Designing a minibinder against a DUF302 domain-containing protein

The target was a DUF302 domain-containing protein from Candidatus Marinimicrobia.

Target sequence: MRFNRFVILFLSVITLNNGKLLAQNDEFLGQVIASLKSHNFAILQAGILTTGITSTEAEVLVSIQTQPPRQMRIFATQSNMIYDIYQDFTFLVNEKKVNAIIVYPSHVSKDPSFIKKISMMSRQKKIPVIAMEDSWVNSDAMLVYTQSPEPTLHVNEKVRALMKYPINDDKMFKVITE

Starting binder: MPRYTPEERRRNTLAALEDAIKLLEDGYDMEGFPLDRMAAQVGDDDEEVQALYARFQEALRRARERRRAAA

All structures and outcomes here were computed, not measured by experiment.

Upon the substitution K22E in the binder's first helix, the complex was predicted to form about as readily as before. Both lysine and glutamate only grazed target Q124, which may explain why reversing the charge mattered little. The starting design remained the parent, the best design so far and the basis for the next variant.

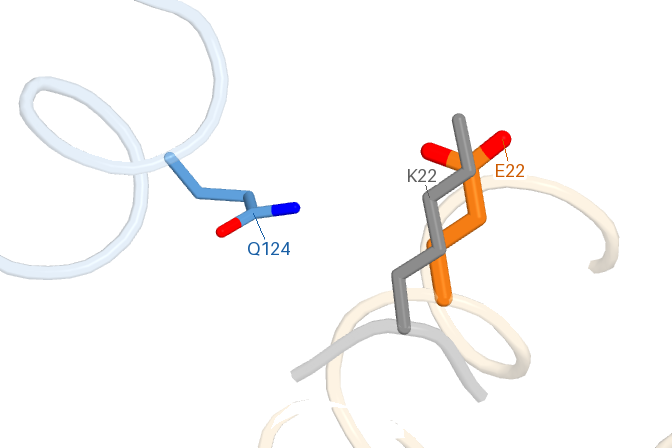
K22E beside target Q124, with the old side chain gray, the new one orange and the target blue. Here and below, any dashes link polar atoms that lie close in one sampled model; only those that persist from model to model count as bonds in the text.

Y4T/D29A/E31D/R37E seemed to hurt predicted binding. In the parent, binder Y4 lay against target Q87 and F91 and hydrogen-bonded to D88, while binder R37 rested on target Y83. Binder D29 and E31 hardly reached the target. Threonine probably could not replace the tyrosine ring, but the variant had no reliable pose to check.

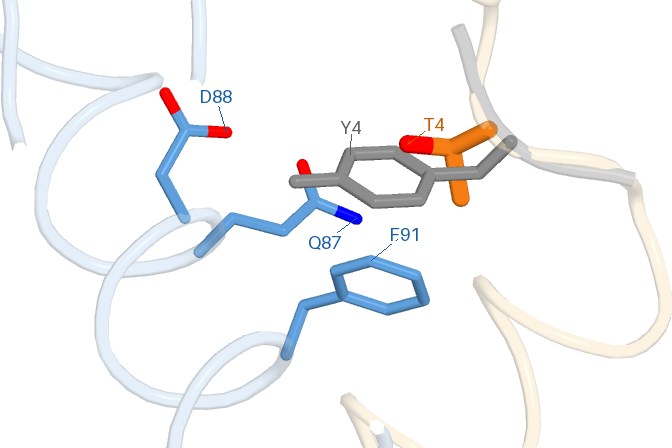
Y4T overlaid on the parent's pose, with target Q87, D88 and F91.

For R9E/L23I/F33M/R37K, the computed verdict was worse, again without a dependable pose. Binder R9 had been peripheral, but L23 had touched target Q124, R37 had touched Y83, and the F33 ring had sat among target Y86, K117 and M121. Flexible methionine may have filled that site less well, though any of the four substitutions could have contributed.

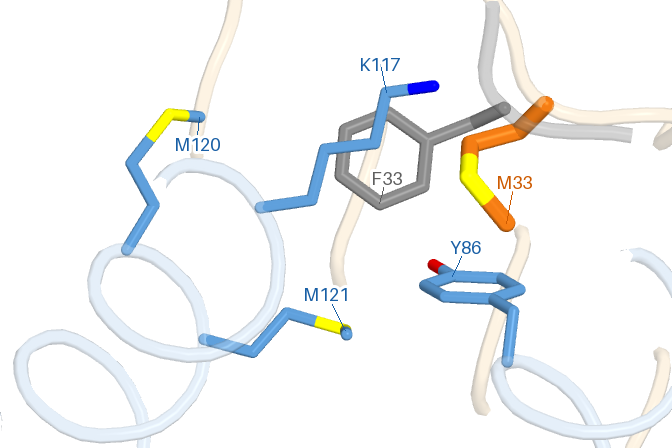
F33M overlaid on the parent's pose, with target Y86, K117, M120 and M121.

The variant carrying R37E alone was predicted to perform on par with the parent, which was retained. Its placement was uncertain, so the fate of this second-helix residue's contact with target Y83 was unknown. The result tentatively suggested that R37E did not by itself explain the earlier loss.

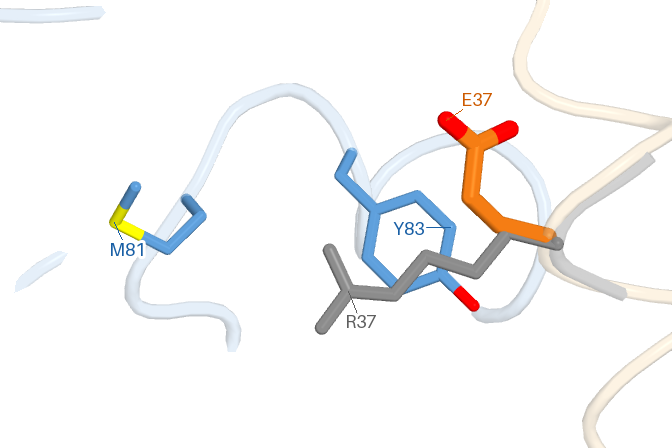
R37E with target M81 and Y83.

In the model, L23F appeared to leave the binder better at binding. Leucine in the first helix had contacted only target Q124, whereas phenylalanine reached M120, Q124 and K125. The larger ring plausibly buried more of the methionine and the nonpolar stems of its neighbors. This variant became the parent.

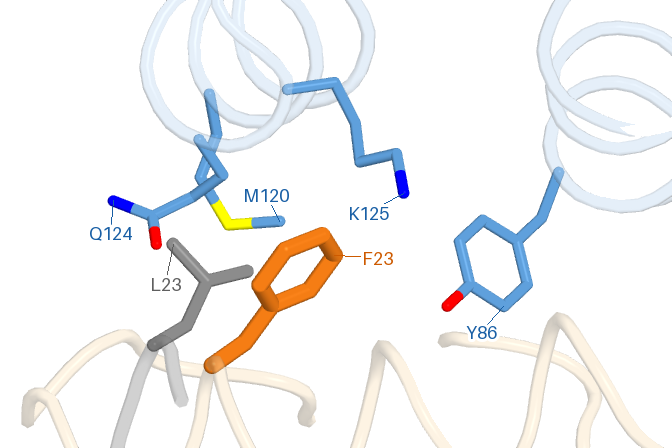
L23F with target Y86, M120, Q124 and K125.

Next came K22E/F23M/P34G/A39V, which improved predicted binding. Binder M23 kept target M120 and Q124 and exchanged K125 for M121, a suitable setting for a pliable, nonpolar side chain. P34G gave up a loop contact with target Y86, and positions 22 and 39 had no lasting contacts. Elsewhere, binder N12 gained a hydrogen bond to target T90. No single substitution could be credited, and all four were carried forward.

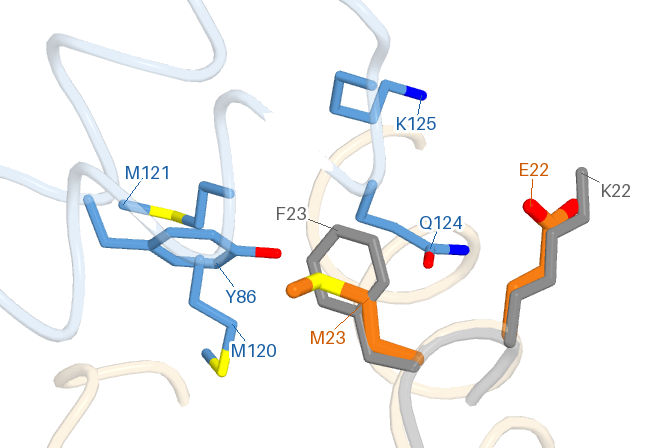
F23M and K22E with target Y86, M120, M121, Q124 and K125.

Upon M23D/D26E/D36E, the complex was predicted to form far less readily, and no trustworthy pose emerged. Binder M23 had covered two target methionines, where a short, charged aspartate would probably be costly to bury. Lengthening binder D26 may also have disturbed its hydrogen bond to target Q124. Binder D36 had made no consistent contact.

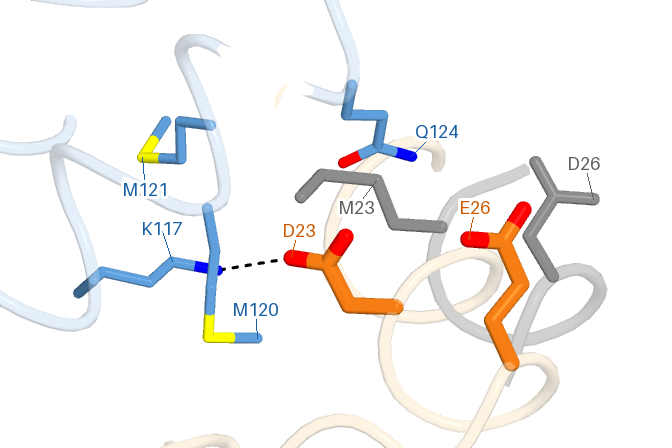
M23D and D26E with target K117, M120, M121 and Q124.

E31K/L35V/F56Y seemed to help binding in the model. Binder E31 had made a backbone hydrogen bond with target K117, which K31 only brushed. Binder V35 rested on target Y86 as leucine had, and position 56, in the third helix, stayed off the interface. Binder E22 gained a hydrogen bond to target Q124, while D26 and Y28 lost contact with that residue and N12 lost its bond to T90. These shifts did not clearly explain the gain. The variant became the parent.

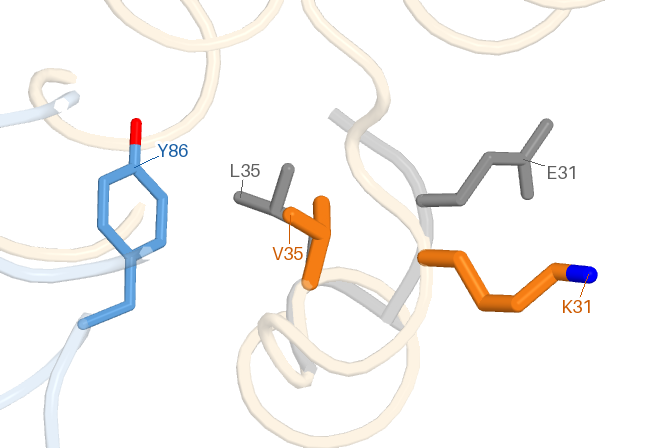
L35V and E31K with target Y86.

The prediction for M1H/N12L/F33L was weaker binding. Position 1 made no stable contact either way. Binder L12 touched target T90, F91 and E95, but could not make asparagine's hydrogen bonds to the backbone of Q87 and F91. Binder L33 kept target Y86 and K117 but lost M120 and M121, and binder E8 slipped off target F91. Both the missing bonds and the reduced packing were plausible causes.

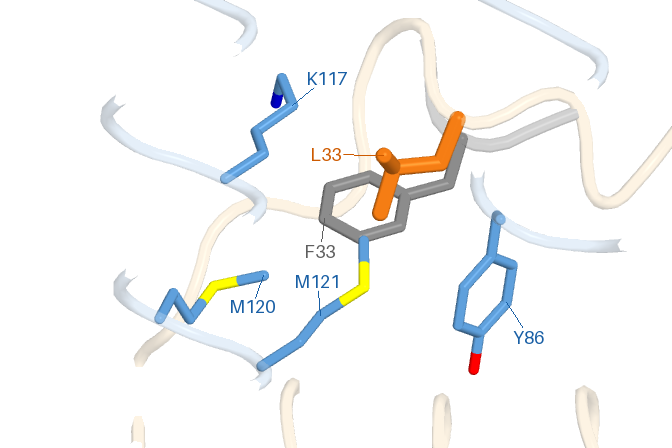
F33L with target Y86, K117, M120 and M121.

Against the target, N12H/A20Y/Y28T was predicted to perform far worse than the parent and could not be placed reliably. Histidine altered the hydrogen-bonding group at binder position 12. Tyrosine may have crowded position 20, where the binder's backbone had bonded to target Y86. Threonine was probably too short to replace binder Y28, which had lain on target M120 and hydrogen-bonded to R123.

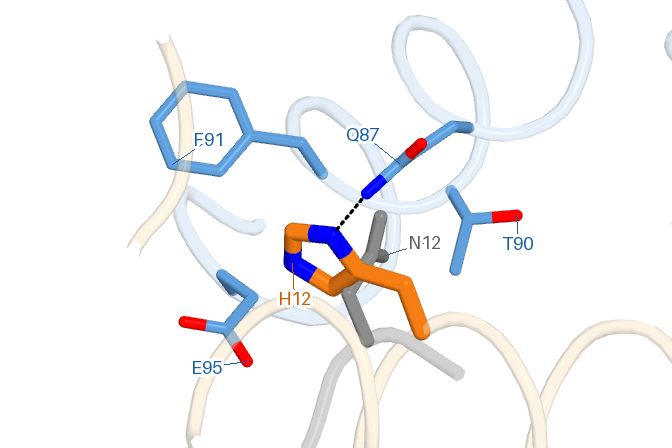
N12H with target Q87, T90, F91 and E95.

R11L/E22L/K31Y/R37K appeared to leave the modelled binder much worse at binding, with no settled pose. The leucines could not preserve binder R11's salt bridge to target E95 or E22's hydrogen bond to target Q124. Lysine kept the charge of binder R37, which by now paired with target D84, but had less reach. Binder K31 had been marginal. The combined loss of polar contacts may have been responsible.

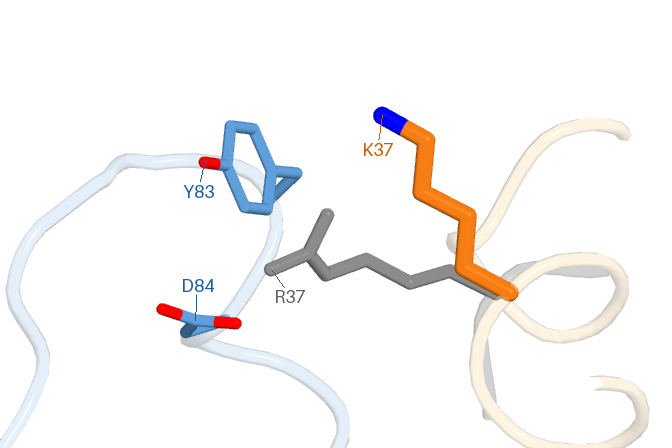
R37K overlaid on the parent's pose, with target Y83 and D84.

Then came Y4P/N12E/Y28F/V39R, which greatly worsened predicted binding and left the pose uncertain. Proline removed the ring that had met target Q87, D88 and F91. Glutamate at binder position 12 could not donate side-chain hydrogen bonds to the target backbone, and F28 lacked the hydroxyl for bonding to target R123. Binder V39 had been outside the interface. The individual costs could not be separated.

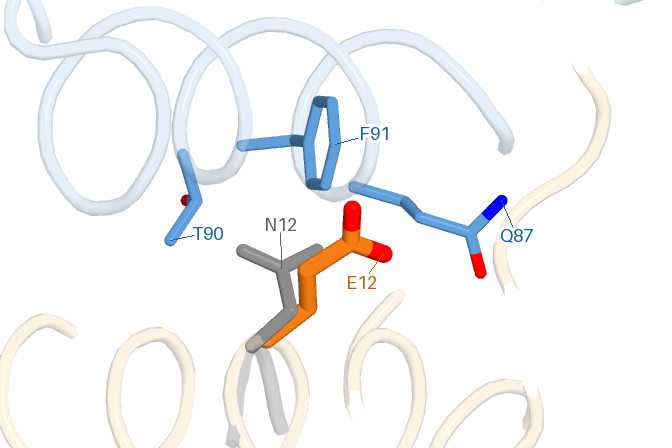
N12E overlaid on the parent's pose, with target Q87, T90 and F91.

With Y4F/A15K/Y28E, the complex was expected to form much less readily. Binder F4 kept a ring but lacked the hydroxyl to bond with target D88. Lysine added bulk where binder A15 had fitted against target N94, and E28 replaced the ring on target M120 with a charge. Without a credible pose, each remained only a possible cause.

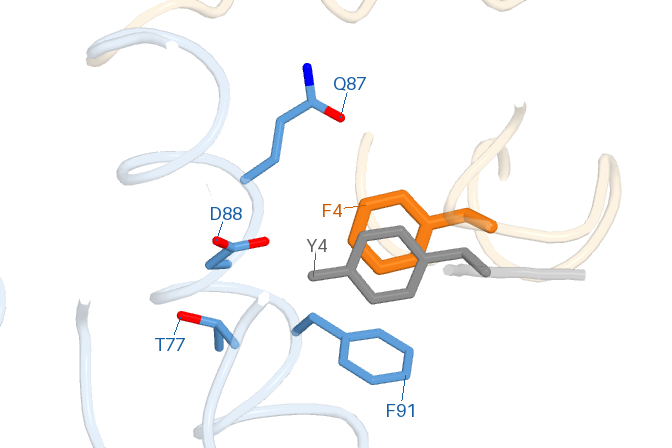
Y4F with target T77, Q87, D88 and F91.

R3K/E8S/R11Y/V35L seemed to hurt predicted binding severely and gave no reliable pose. Binder R3 had hydrogen-bonded to target Q78, E8 had leaned on F91, and R11 had paired with E95. Serine removed a negative charge near target E95, but any benefit was evidently outweighed. Leucine at binder position 35 had been tolerated in earlier parents, so the other three substitutions were likelier causes.

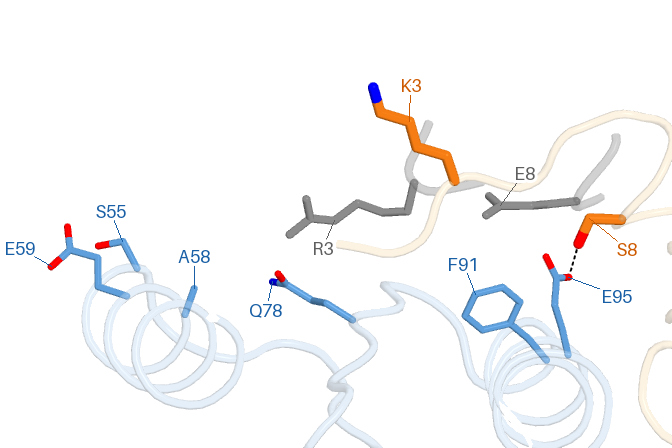
R3K and E8S with target S55, A58, E59, Q78, F91 and E95.

For D19Q alone, the computed verdict was far worse. From the first helix, binder D19 had formed a salt bridge with target K125 and a hydrogen bond with N94. Glutamine is longer and neutral, so it could not keep the charge pairing. No dependable pose remained, but the result suggested that this aspartate anchored the helix.

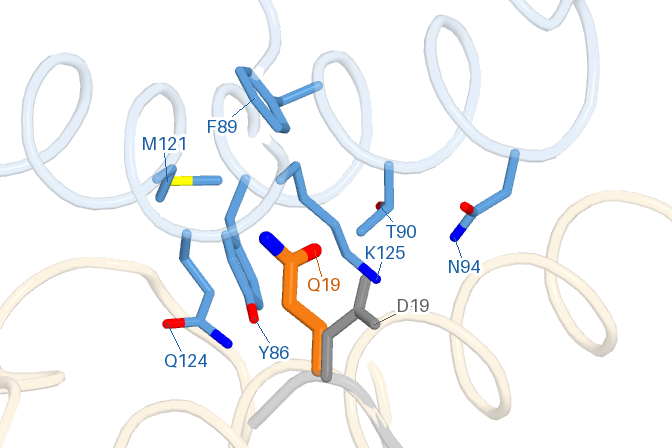
D19Q with target Y86, F89, T90, N94, M121, Q124 and K125.

The N12Q variant was predicted to perform far worse than the parent, also without a convincing pose. Binder N12 had nestled against target T90 and F91 while bonding to the backbone of Q87 and F91. Glutamine offers the same amide one carbon farther out, so the site probably required an exact length and shape. That reading also fitted the losses in variants carrying leucine, histidine or glutamate here.

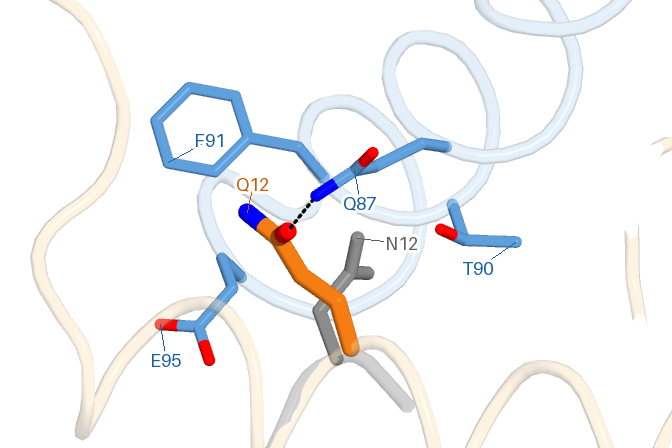
N12Q with target Q87, T90, F91 and E95.

In the model, Y4S/A20Q/Y28Q appeared to leave the binder far poorer at binding, and its placement was uncertain. The variant lost the tyrosine rings that had covered target F91 and M120, and it enlarged the alanine beside target Y86. Lost packing and crowding were both plausible explanations.

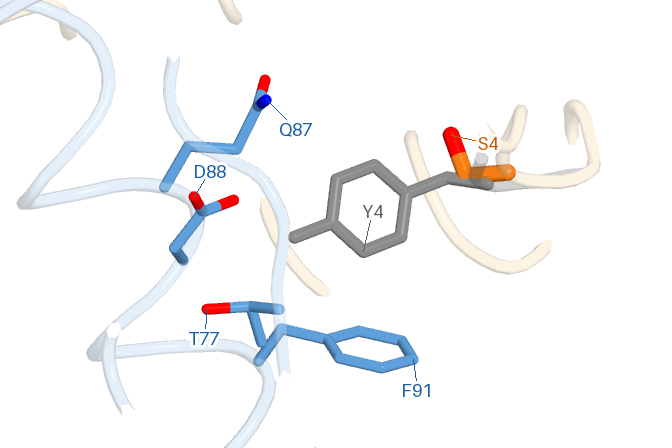
Y4S overlaid on the parent's pose, with target T77, Q87, D88 and F91.

The best design overall was the parent established by E31K/L35V/F56Y, which differed from the start by K22E/L23M/E31K/P34G/L35V/A39V/F56Y. It was predicted to bind far better than the starting design, with a confidently modelled interface.

Final binder: MPRYTPEERRRNTLAALEDAIEMLEDGYDMKGFGVDRMVAQVGDDDEEVQALYARYQEALRRARERRRAAA

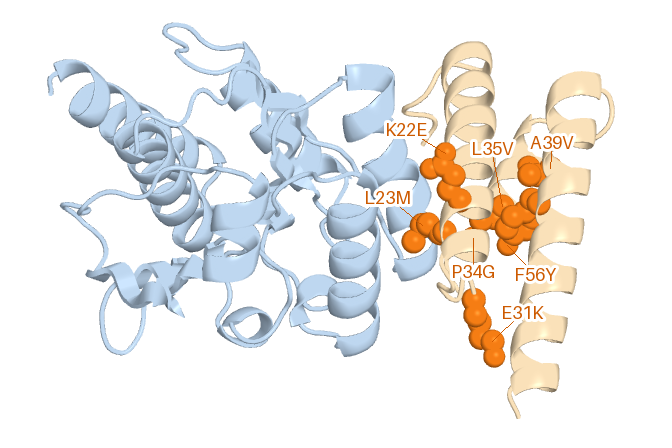
The whole final complex, with the target pale blue, the binder pale orange and side chains that differ from the start as orange spheres.

The predictions favored a binder whose first helix carried precisely fitted polar groups. The clearest evidence was for binder N12 against the backbone of target Q87 and F91, and for D19 against target K125 and N94. Even a change to glutamine was very costly at either position. Binder position 23 favored a sizeable nonpolar side chain, phenylalanine or methionine, near target M120, M121 and Q124.

With less certainty, because these positions changed only in combination, the predictions favored aromatic binder loop residues: Y4 at target D88 and F91, Y28 at M120 and R123, and F33 among Y86, K117, M120 and M121. They also leaned toward keeping binder A15 and A20 small and preserving R11 opposite target E95. The changes to avoid were resizing or neutralizing the polar anchors, removing the loop rings or tyrosine hydroxyls, crowding the alanine sites, and putting negative charge against the target's methionine patch.